User: My target is a NUDIX hydrolase from Bacteroidota. Where does my 66-residue minibinder sit on it?

Target: MITTAGLLLIKDQKLLLAYSNNKKAYYLPGGKVDPGETTLEGLCREIKEELNLTLNPEWCTFYSHVQAMAYGEEPPRVMEQDCFLYPEVDGFEASAEIGDLKFFSTEEYAKEQIQVEGVKIIMDQLKRDGKMI

Starting binder: ETEKERIRRAFFARVTRAGIAMAEAIRAFAEERGLSPEETRALYERLNETAREINRDFDELLEALQ

The predicted pose of the binder on its target:
Amino acid sequence: MITTAGLLLIKDQKLLLAYSNNKKAYYLPGGKVDPGETTLEGLCREIKEELNLTLNPEWCTFYSHVQAMAYGEEPPRVMEQDCFLYPEVDGFEASAEIGDLKFFSTEEYAKEQIQVEGVKIIMDQLKRDGKMI
Amino acid sequence: ETEKERIRRAFFARVTRAGIAMAEAIRAFAEERGLSPEETRALYERLNETAREINRDFDELLEALQ
Repeated sequence: MITTAGLLLIKDQKLLLAYSNNKKAYYLPGGKVDPGETTLEGLCREIKEELNLTLNPEWCTFYSHVQAMAYGEEPPRVMEQDCFLYPEVDGFEASAEIGDLKFFSTEEYAKEQIQVEGVKIIMDQLKRDGKMI
Repeated sequence: ETEKERIRRAFFARVTRAGIAMAEAIRAFAEERGLSPEETRALYERLNETAREINRDFDELLEALQ
């Protein structure tokens, strides 16, 4: 079991995803939580690294805990992910291993060659709640 | 930042801390008892449902305030 945290940043009813050059897929911005961190602390650290964005942890809202098969792990492992909503902000940018940042609707993501299980699950929840198309 | 936005943020920060703590409690129990993700799914699904309902109900309450 891998413990992770993920960012839900929505603009114009579309969800921000990050393209990993190593995994060759769009996934939810965030990553593995280090020993001794809360999932929110891990989120803030990963987002600073990936998006060059300093989150205010008091602006993060716990939305959902997701269980899914981790994409690209060897051996195959289940991941768990605490997903947090964050208000729309500007000025972030792809950094390090991130090759692209893009806002997706569910229809747009369904056209991707590789679709990460955890992303599909959270998108379905957000769409059901009227937070994205 | 409006007054309503400040109030919402303060409430959601507290609900967020509670949600993290509940998820951690479920994780600790699963580790102690050797439970699979499938065996804990219903607990996490209830946590997720509760979080969404509380946040929605609070937003409705806040929007009704003058």

Advisor: Its two helices lie across a site made largely of strands, including target Phe62, His65 and Phe84, with acidic Glu58, Glu80 and Asp129 around them. All structures and outcomes here are computed, and none has been measured.

User: Binder Thr16 hydrogen-bonds to the backbone of target Cys60 and Phe62, Ile20 touches target Leu40 and Phe84, and Glu24 has no steady partner. What happens to affinity with T16D+I20M+E24D?

Advisor: Predicted affinity falls, and no reliable pose emerges. Burying a charge at position 16 may be costly, but the three effects cannot be separated.

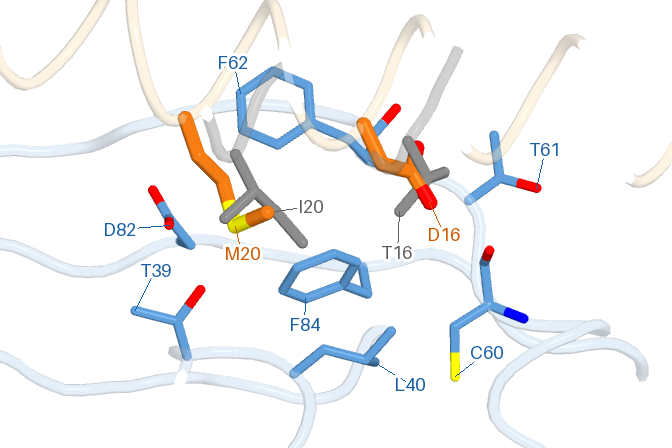
T16D and I20M near target Leu40, Cys60, Phe62 and Phe84, with old side chains gray, new ones orange and target residues blue. Dashes in these pictures mark polar contacts in a single prediction; the discussion ignores those that don't recur across predictions.

User: Would T16L+E24D, changing two of those first-helix positions, tighten or loosen the grip?

Advisor: Loosen it greatly, by prediction, leaving the placement uncertain. Leucine lacks threonine's hydroxyl, so lost hydrogen bonding is a plausible cause, though E24D may contribute.

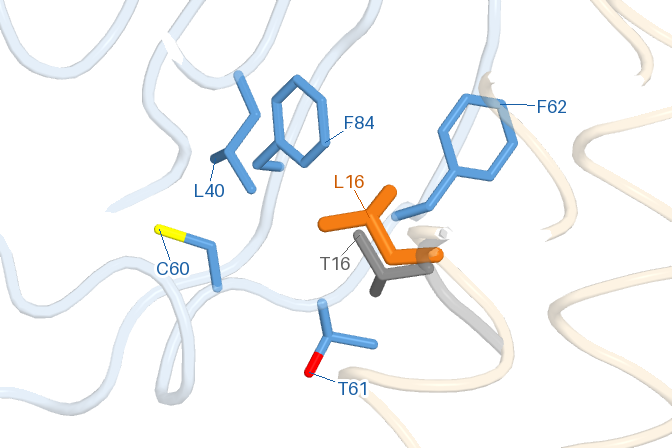
T16L overlaid on the earlier pose, beside target Cys60, Thr61 and Phe62.

User: On the second helix, Pro37 touches target Val78, while Arg52 meets target Tyr63 and pairs with Asp129. Could P37K+R52E boost binding?

Advisor: No, predicted binding drops sharply, with no dependable pose. Glutamate may repel target Asp129, although losing the proline could also matter.

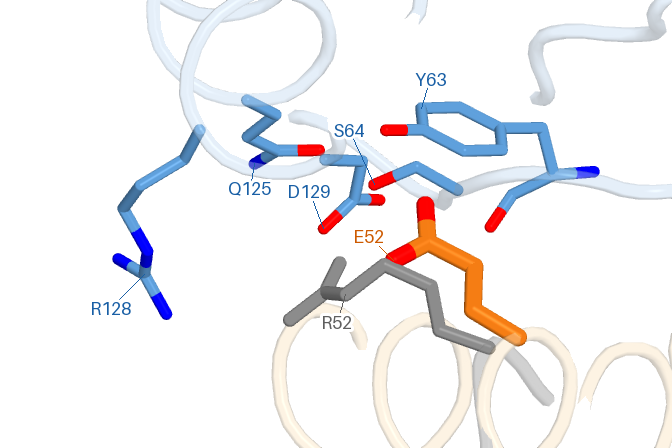
R52E overlaid on the earlier pose, near target Tyr63 and Asp129.

User: Ala23, on the first helix, only grazes target His65 and Asp82. Tell me whether A23V gains or loses affinity.

Advisor: It gains predicted affinity and becomes the incumbent, the design that further mutations build on. Val23 rests against target Phe62 and His65, its two extra methyl groups probably filling space that alanine leaves empty.

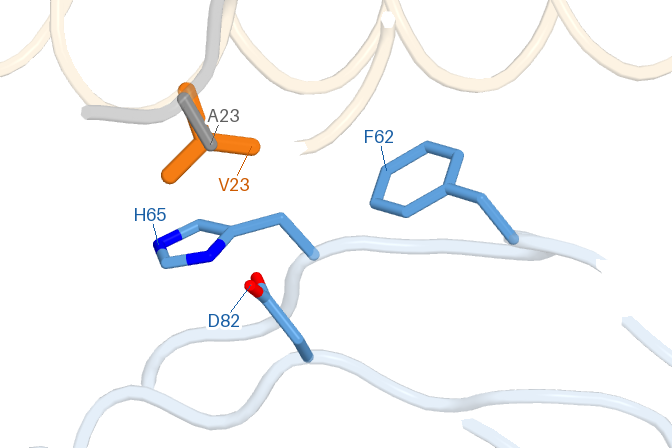
A23V beside target Phe62, His65 and Asp82.

User: Neighboring Met22 makes no lasting target contact. Is M22L a gain, a loss or neutral?

Advisor: A predicted loss. Leu22 has no steady partner either, yet the binder sits differently. The contacts do not explain this.

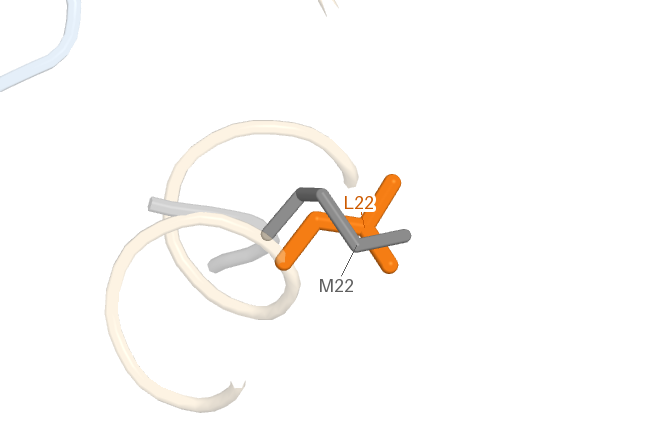
M22L with the binders superimposed and no target residue close enough to draw.

User: Ile20 touches target Leu40 and Phe84, and Arg41 brushes target Gln67. What happens to affinity with I20L+R41K?

Advisor: Predicted affinity holds about steady, so the incumbent stays. Leu20 meets target Phe62, Asp82 and Phe84, Lys41 has no regular partner, and binder Arg52 adds packing against target Asp129. The contacts gained may offset those lost.

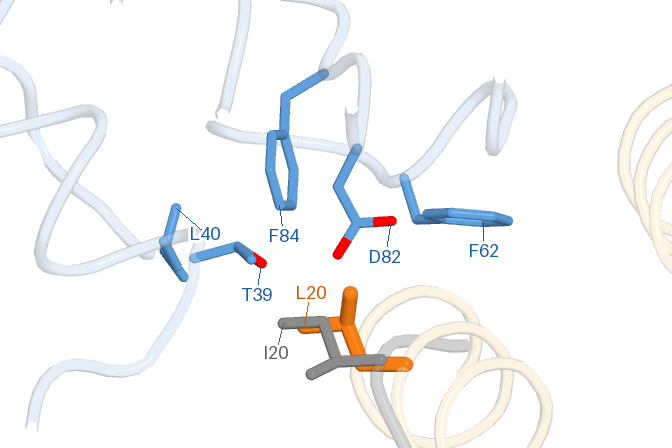
I20L among target Leu40, Phe62, Asp82 and Phe84.

User: Leu65, near the binder's end, does not engage the target. Would L65A tighten or loosen the grip?

Advisor: Neither, the prediction suggests, and it is not kept. Ala65 also lacks a partner, so shortening this side chain probably matters little to the interface.

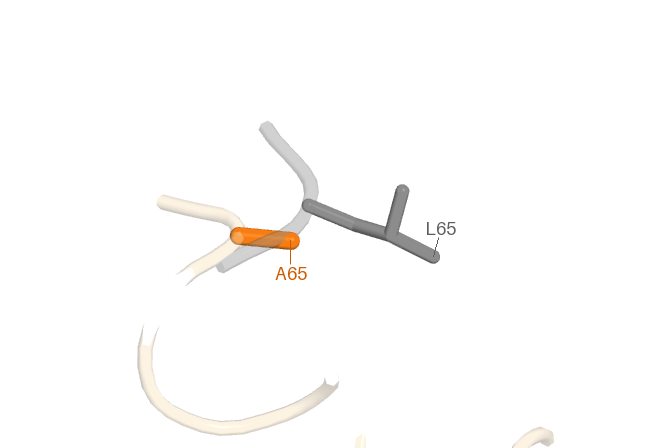
L65A, with no target residue near enough to show.

User: Could I20L alone, at the contact with target Leu40 and Phe84, boost binding?

Advisor: No, modelled binding is far weaker, and the binder cannot be placed reliably. This is surprising, since the same leucine is tolerated alongside R41K. The contacts do not account for the difference, so a simple shape mismatch cannot be assumed.

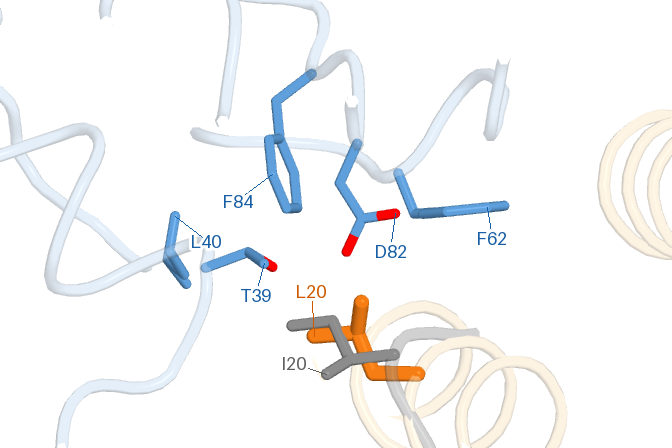
I20L overlaid on the earlier pose, near target Leu40, Phe62 and Phe84.

User: Does I20K, at that same hydrophobic contact, gain or lose affinity?

Advisor: It loses predicted affinity. The binder relocates, with Lys20 against target Met69 and Glu117. The original greasy patch probably accommodates a charge poorly.

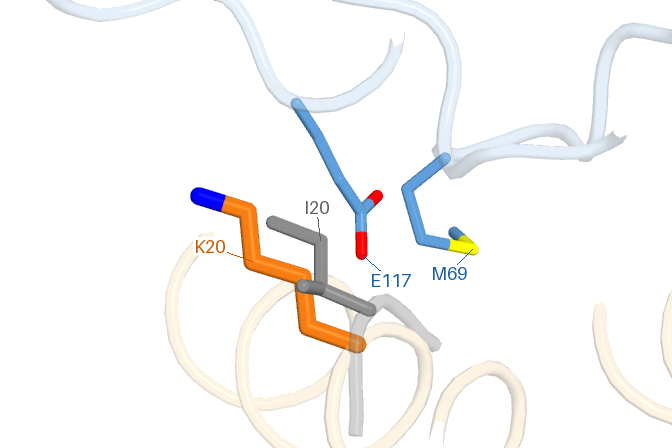
I20K with the binders superimposed, near target Met69 and Glu117.

User: Besides its hydrogen bonds, Thr16 leans on target Phe62 and Phe84. Label T16M as gain, loss or neutral.

Advisor: A large computed loss. Met16 meets target Gln67, Ala68 and Val78 in another pose. Methionine is longer and has no hydroxyl, so it presumably cannot reproduce threonine's close fit against the target backbone.

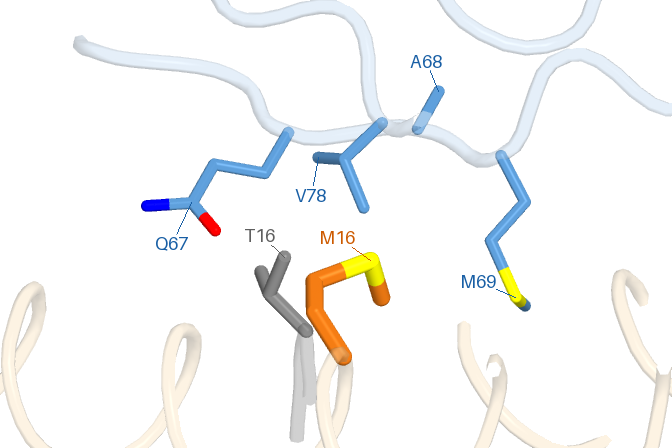
T16M with the binders superimposed, near target Gln67, Ala68 and Val78.

User: Ala51, on the second helix, sits against target Phe62. What does A51K do to affinity?

Advisor: Predicted affinity falls steeply. Lys51 still touches target Phe62 and hydrogen-bonds to its backbone, and binder Arg52 gains packing with target Asp129, but binder Leu47 loses its contact with Phe62. A long, charged side chain probably crowds this spot, outweighing the added bond.

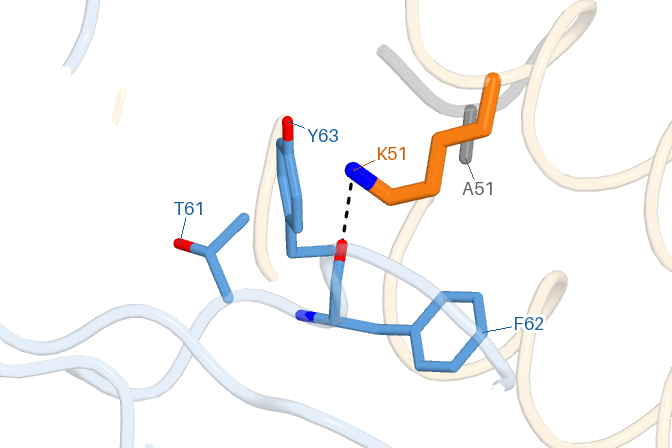
A51K beside target Thr61, Phe62 and Tyr63.

User: In the incumbent, Phe12 grazes target Thr61, Glu24 has no steady partner, and Asn48 hydrogen-bonds to target Ser64 and the His65 backbone. Would F12Y+E24R+N48A tighten or loosen the grip?

Advisor: Tighten it, by prediction, making this the incumbent. Tyr12 settles against target Thr61, Arg24 stays free, and Ala48 touches target Ser64 without the hydrogen bonds. Binder Arg27 also gains packing with target Glu80. Asparagine's bonds may scarcely repay the cost of shedding water, but no single mutation can take the credit.

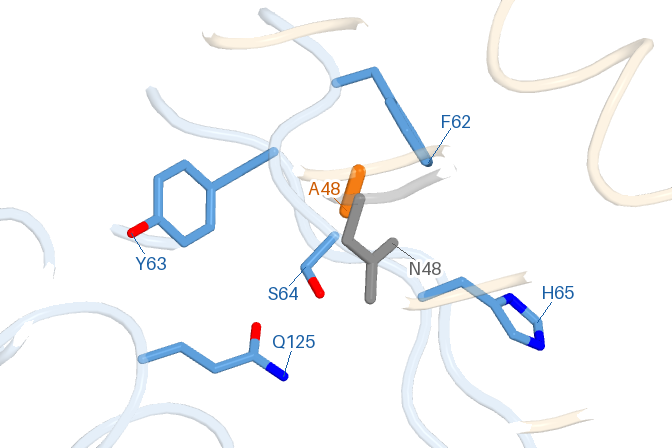
N48A near target Tyr63, Ser64 and His65.

User: Ala13 brushes target Glu58, Arg17 forms a salt bridge with it, and Tyr44 lies against target His65 and Gln67. Could A13M+R17F+Y44F strengthen binding?

Advisor: No, it is expected to reduce binding. The pose changes, Met13 and Phe17 find no steady partners, and Phe44 meets target Met1 and Gln67. Losing the salt bridge or the tyrosine hydroxyl could be responsible.

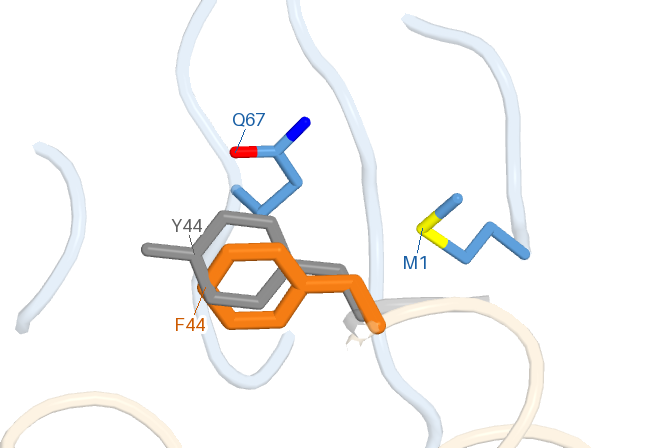
Y44F with the binders superimposed, near target Met1 and Gln67.

User: Thr16 still bonds to the backbone of target Cys60 and Phe62, while Asn55 just reaches target Thr61. Does T16Y+N55Y gain or lose affinity?

Advisor: It loses a great deal of predicted affinity. The binder moves, putting Tyr16 against target Met69, Ala70 and Tyr71, while Tyr55 hydrogen-bonds to target Glu74 and touches Pro76. A bulky ring probably cannot fit threonine's niche, consistent with the other replacements there, though N55Y may share the blame.

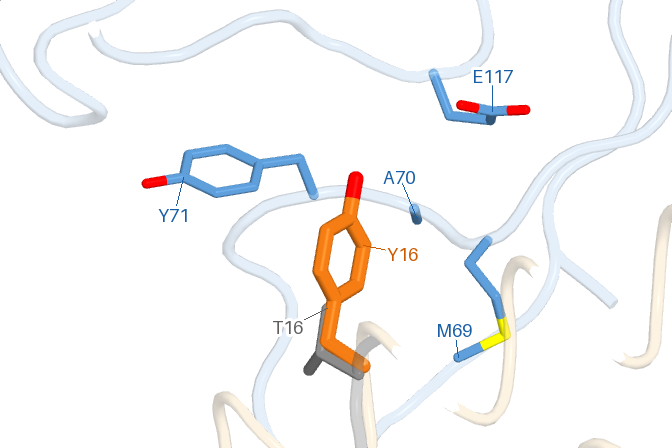
T16Y with the binders superimposed, near target Met69, Ala70 and Tyr71.

User: Tyr12 rests on target Thr61, and Arg24 has no lasting contact. Is Y12R+R24E a gain, a loss or neutral?

Advisor: A predicted gain, and the new incumbent. Arg12 keeps the Thr61 contact, and the restored Glu24 skims target Thr38. Binder Ile20 picks up target Leu40, and binder Pro37 picks up target Met1 and Val78. Meanwhile, binder Leu47 eases off target Phe62, and Arg52 loses its salt bridge to target Asp129. Arginine may suit the acidic surroundings, but neither mutation is isolated.

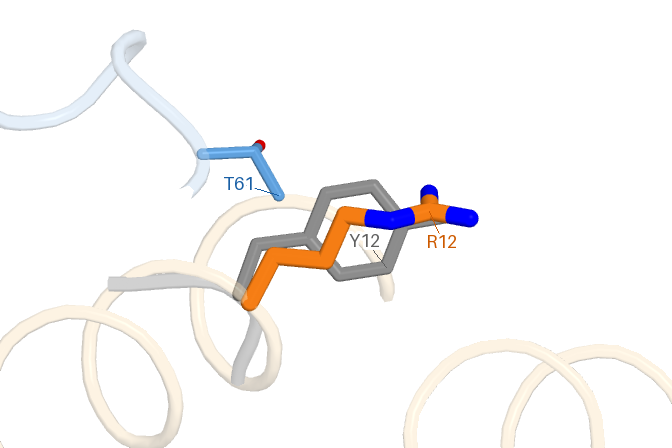
Y12R beside target Thr61.

User: Leu47 now only brushes target Phe62. What happens to affinity with L47K?

Advisor: Computed affinity falls sharply, with no trustworthy pose. Lysine may bring charge too near the aromatic patch or disturb packing between the binder's helices.

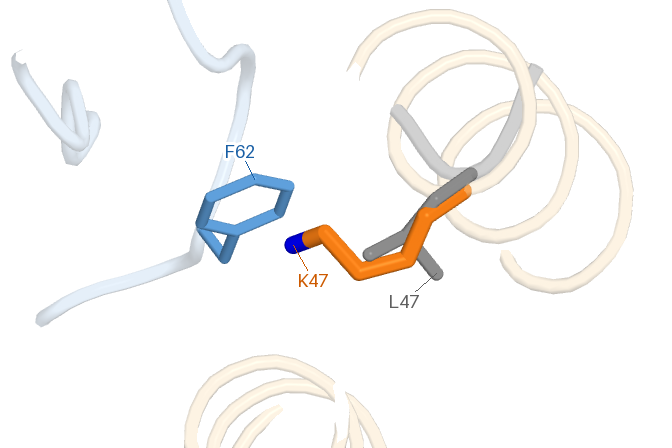
L47K beside target Phe62.

User: Arg12 touches target Thr61, and Val23 touches target Phe62. Would R12L+V23Y tighten or loosen the grip?

Advisor: Loosen it greatly in the prediction, which gives no convincing placement. Tyrosine may overfill the space that valine fits, although R12L could contribute.

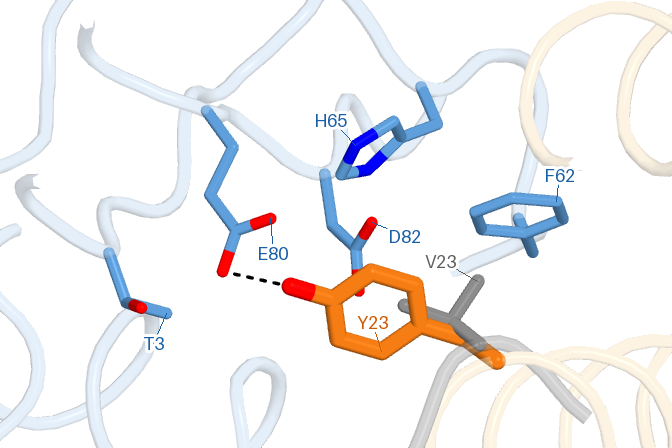
V23Y near target Phe62, His65, Glu80 and Asp82.

User: Which design is best overall?

Advisor: The incumbent that comes from Y12R+R24E. It differs from the start by F12R+A23V+N48A, has a confidently modelled interface and is predicted to bind far better.

Final binder: ETEKERIRRAFRARVTRAGIAMVEAIRAFAEERGLSPEETRALYERLAETAREINRDFDELLEALQ

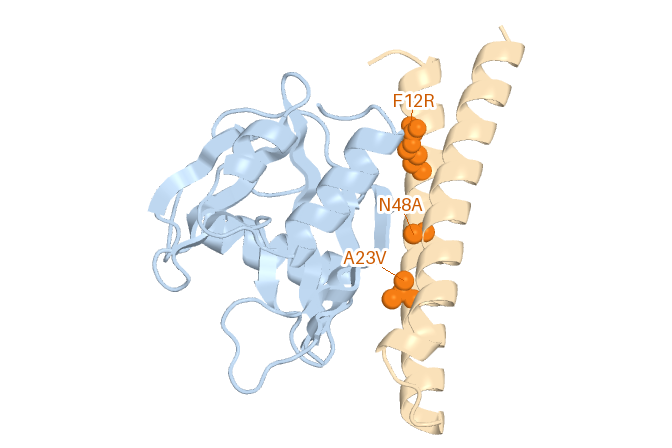
The final complex, with the target pale blue, the binder pale orange and the side chains of F12R+A23V+N48A as orange spheres.

User: What does this target want from a binder?

Advisor: The predictions favor compact side chains around target Phe62 and Phe84. On the binder, that means Thr16 for hydrogen bonds to the target backbone, branched hydrophobic Ile20 and Val23, small Ala51 and nonpolar Leu47. Ala48 and Arg12 fit against target Ser64 and Thr61, though their support comes only from combined mutations.

Around that core, the favored design pairs binder Arg17, Arg27 and Arg56 with target Glu58, Glu80 and Asp129, respectively. Binder Arg52 hydrogen-bonds to the backbone of target Tyr63, and binder Tyr44 covers target His65.

The predictions argue against replacing Thr16 or placing lysine at binder positions 20, 47 or 51, and even leucine at 20 is risky. More tentatively, they discourage a large ring at 23 and removing the positive charge at 17 or 52.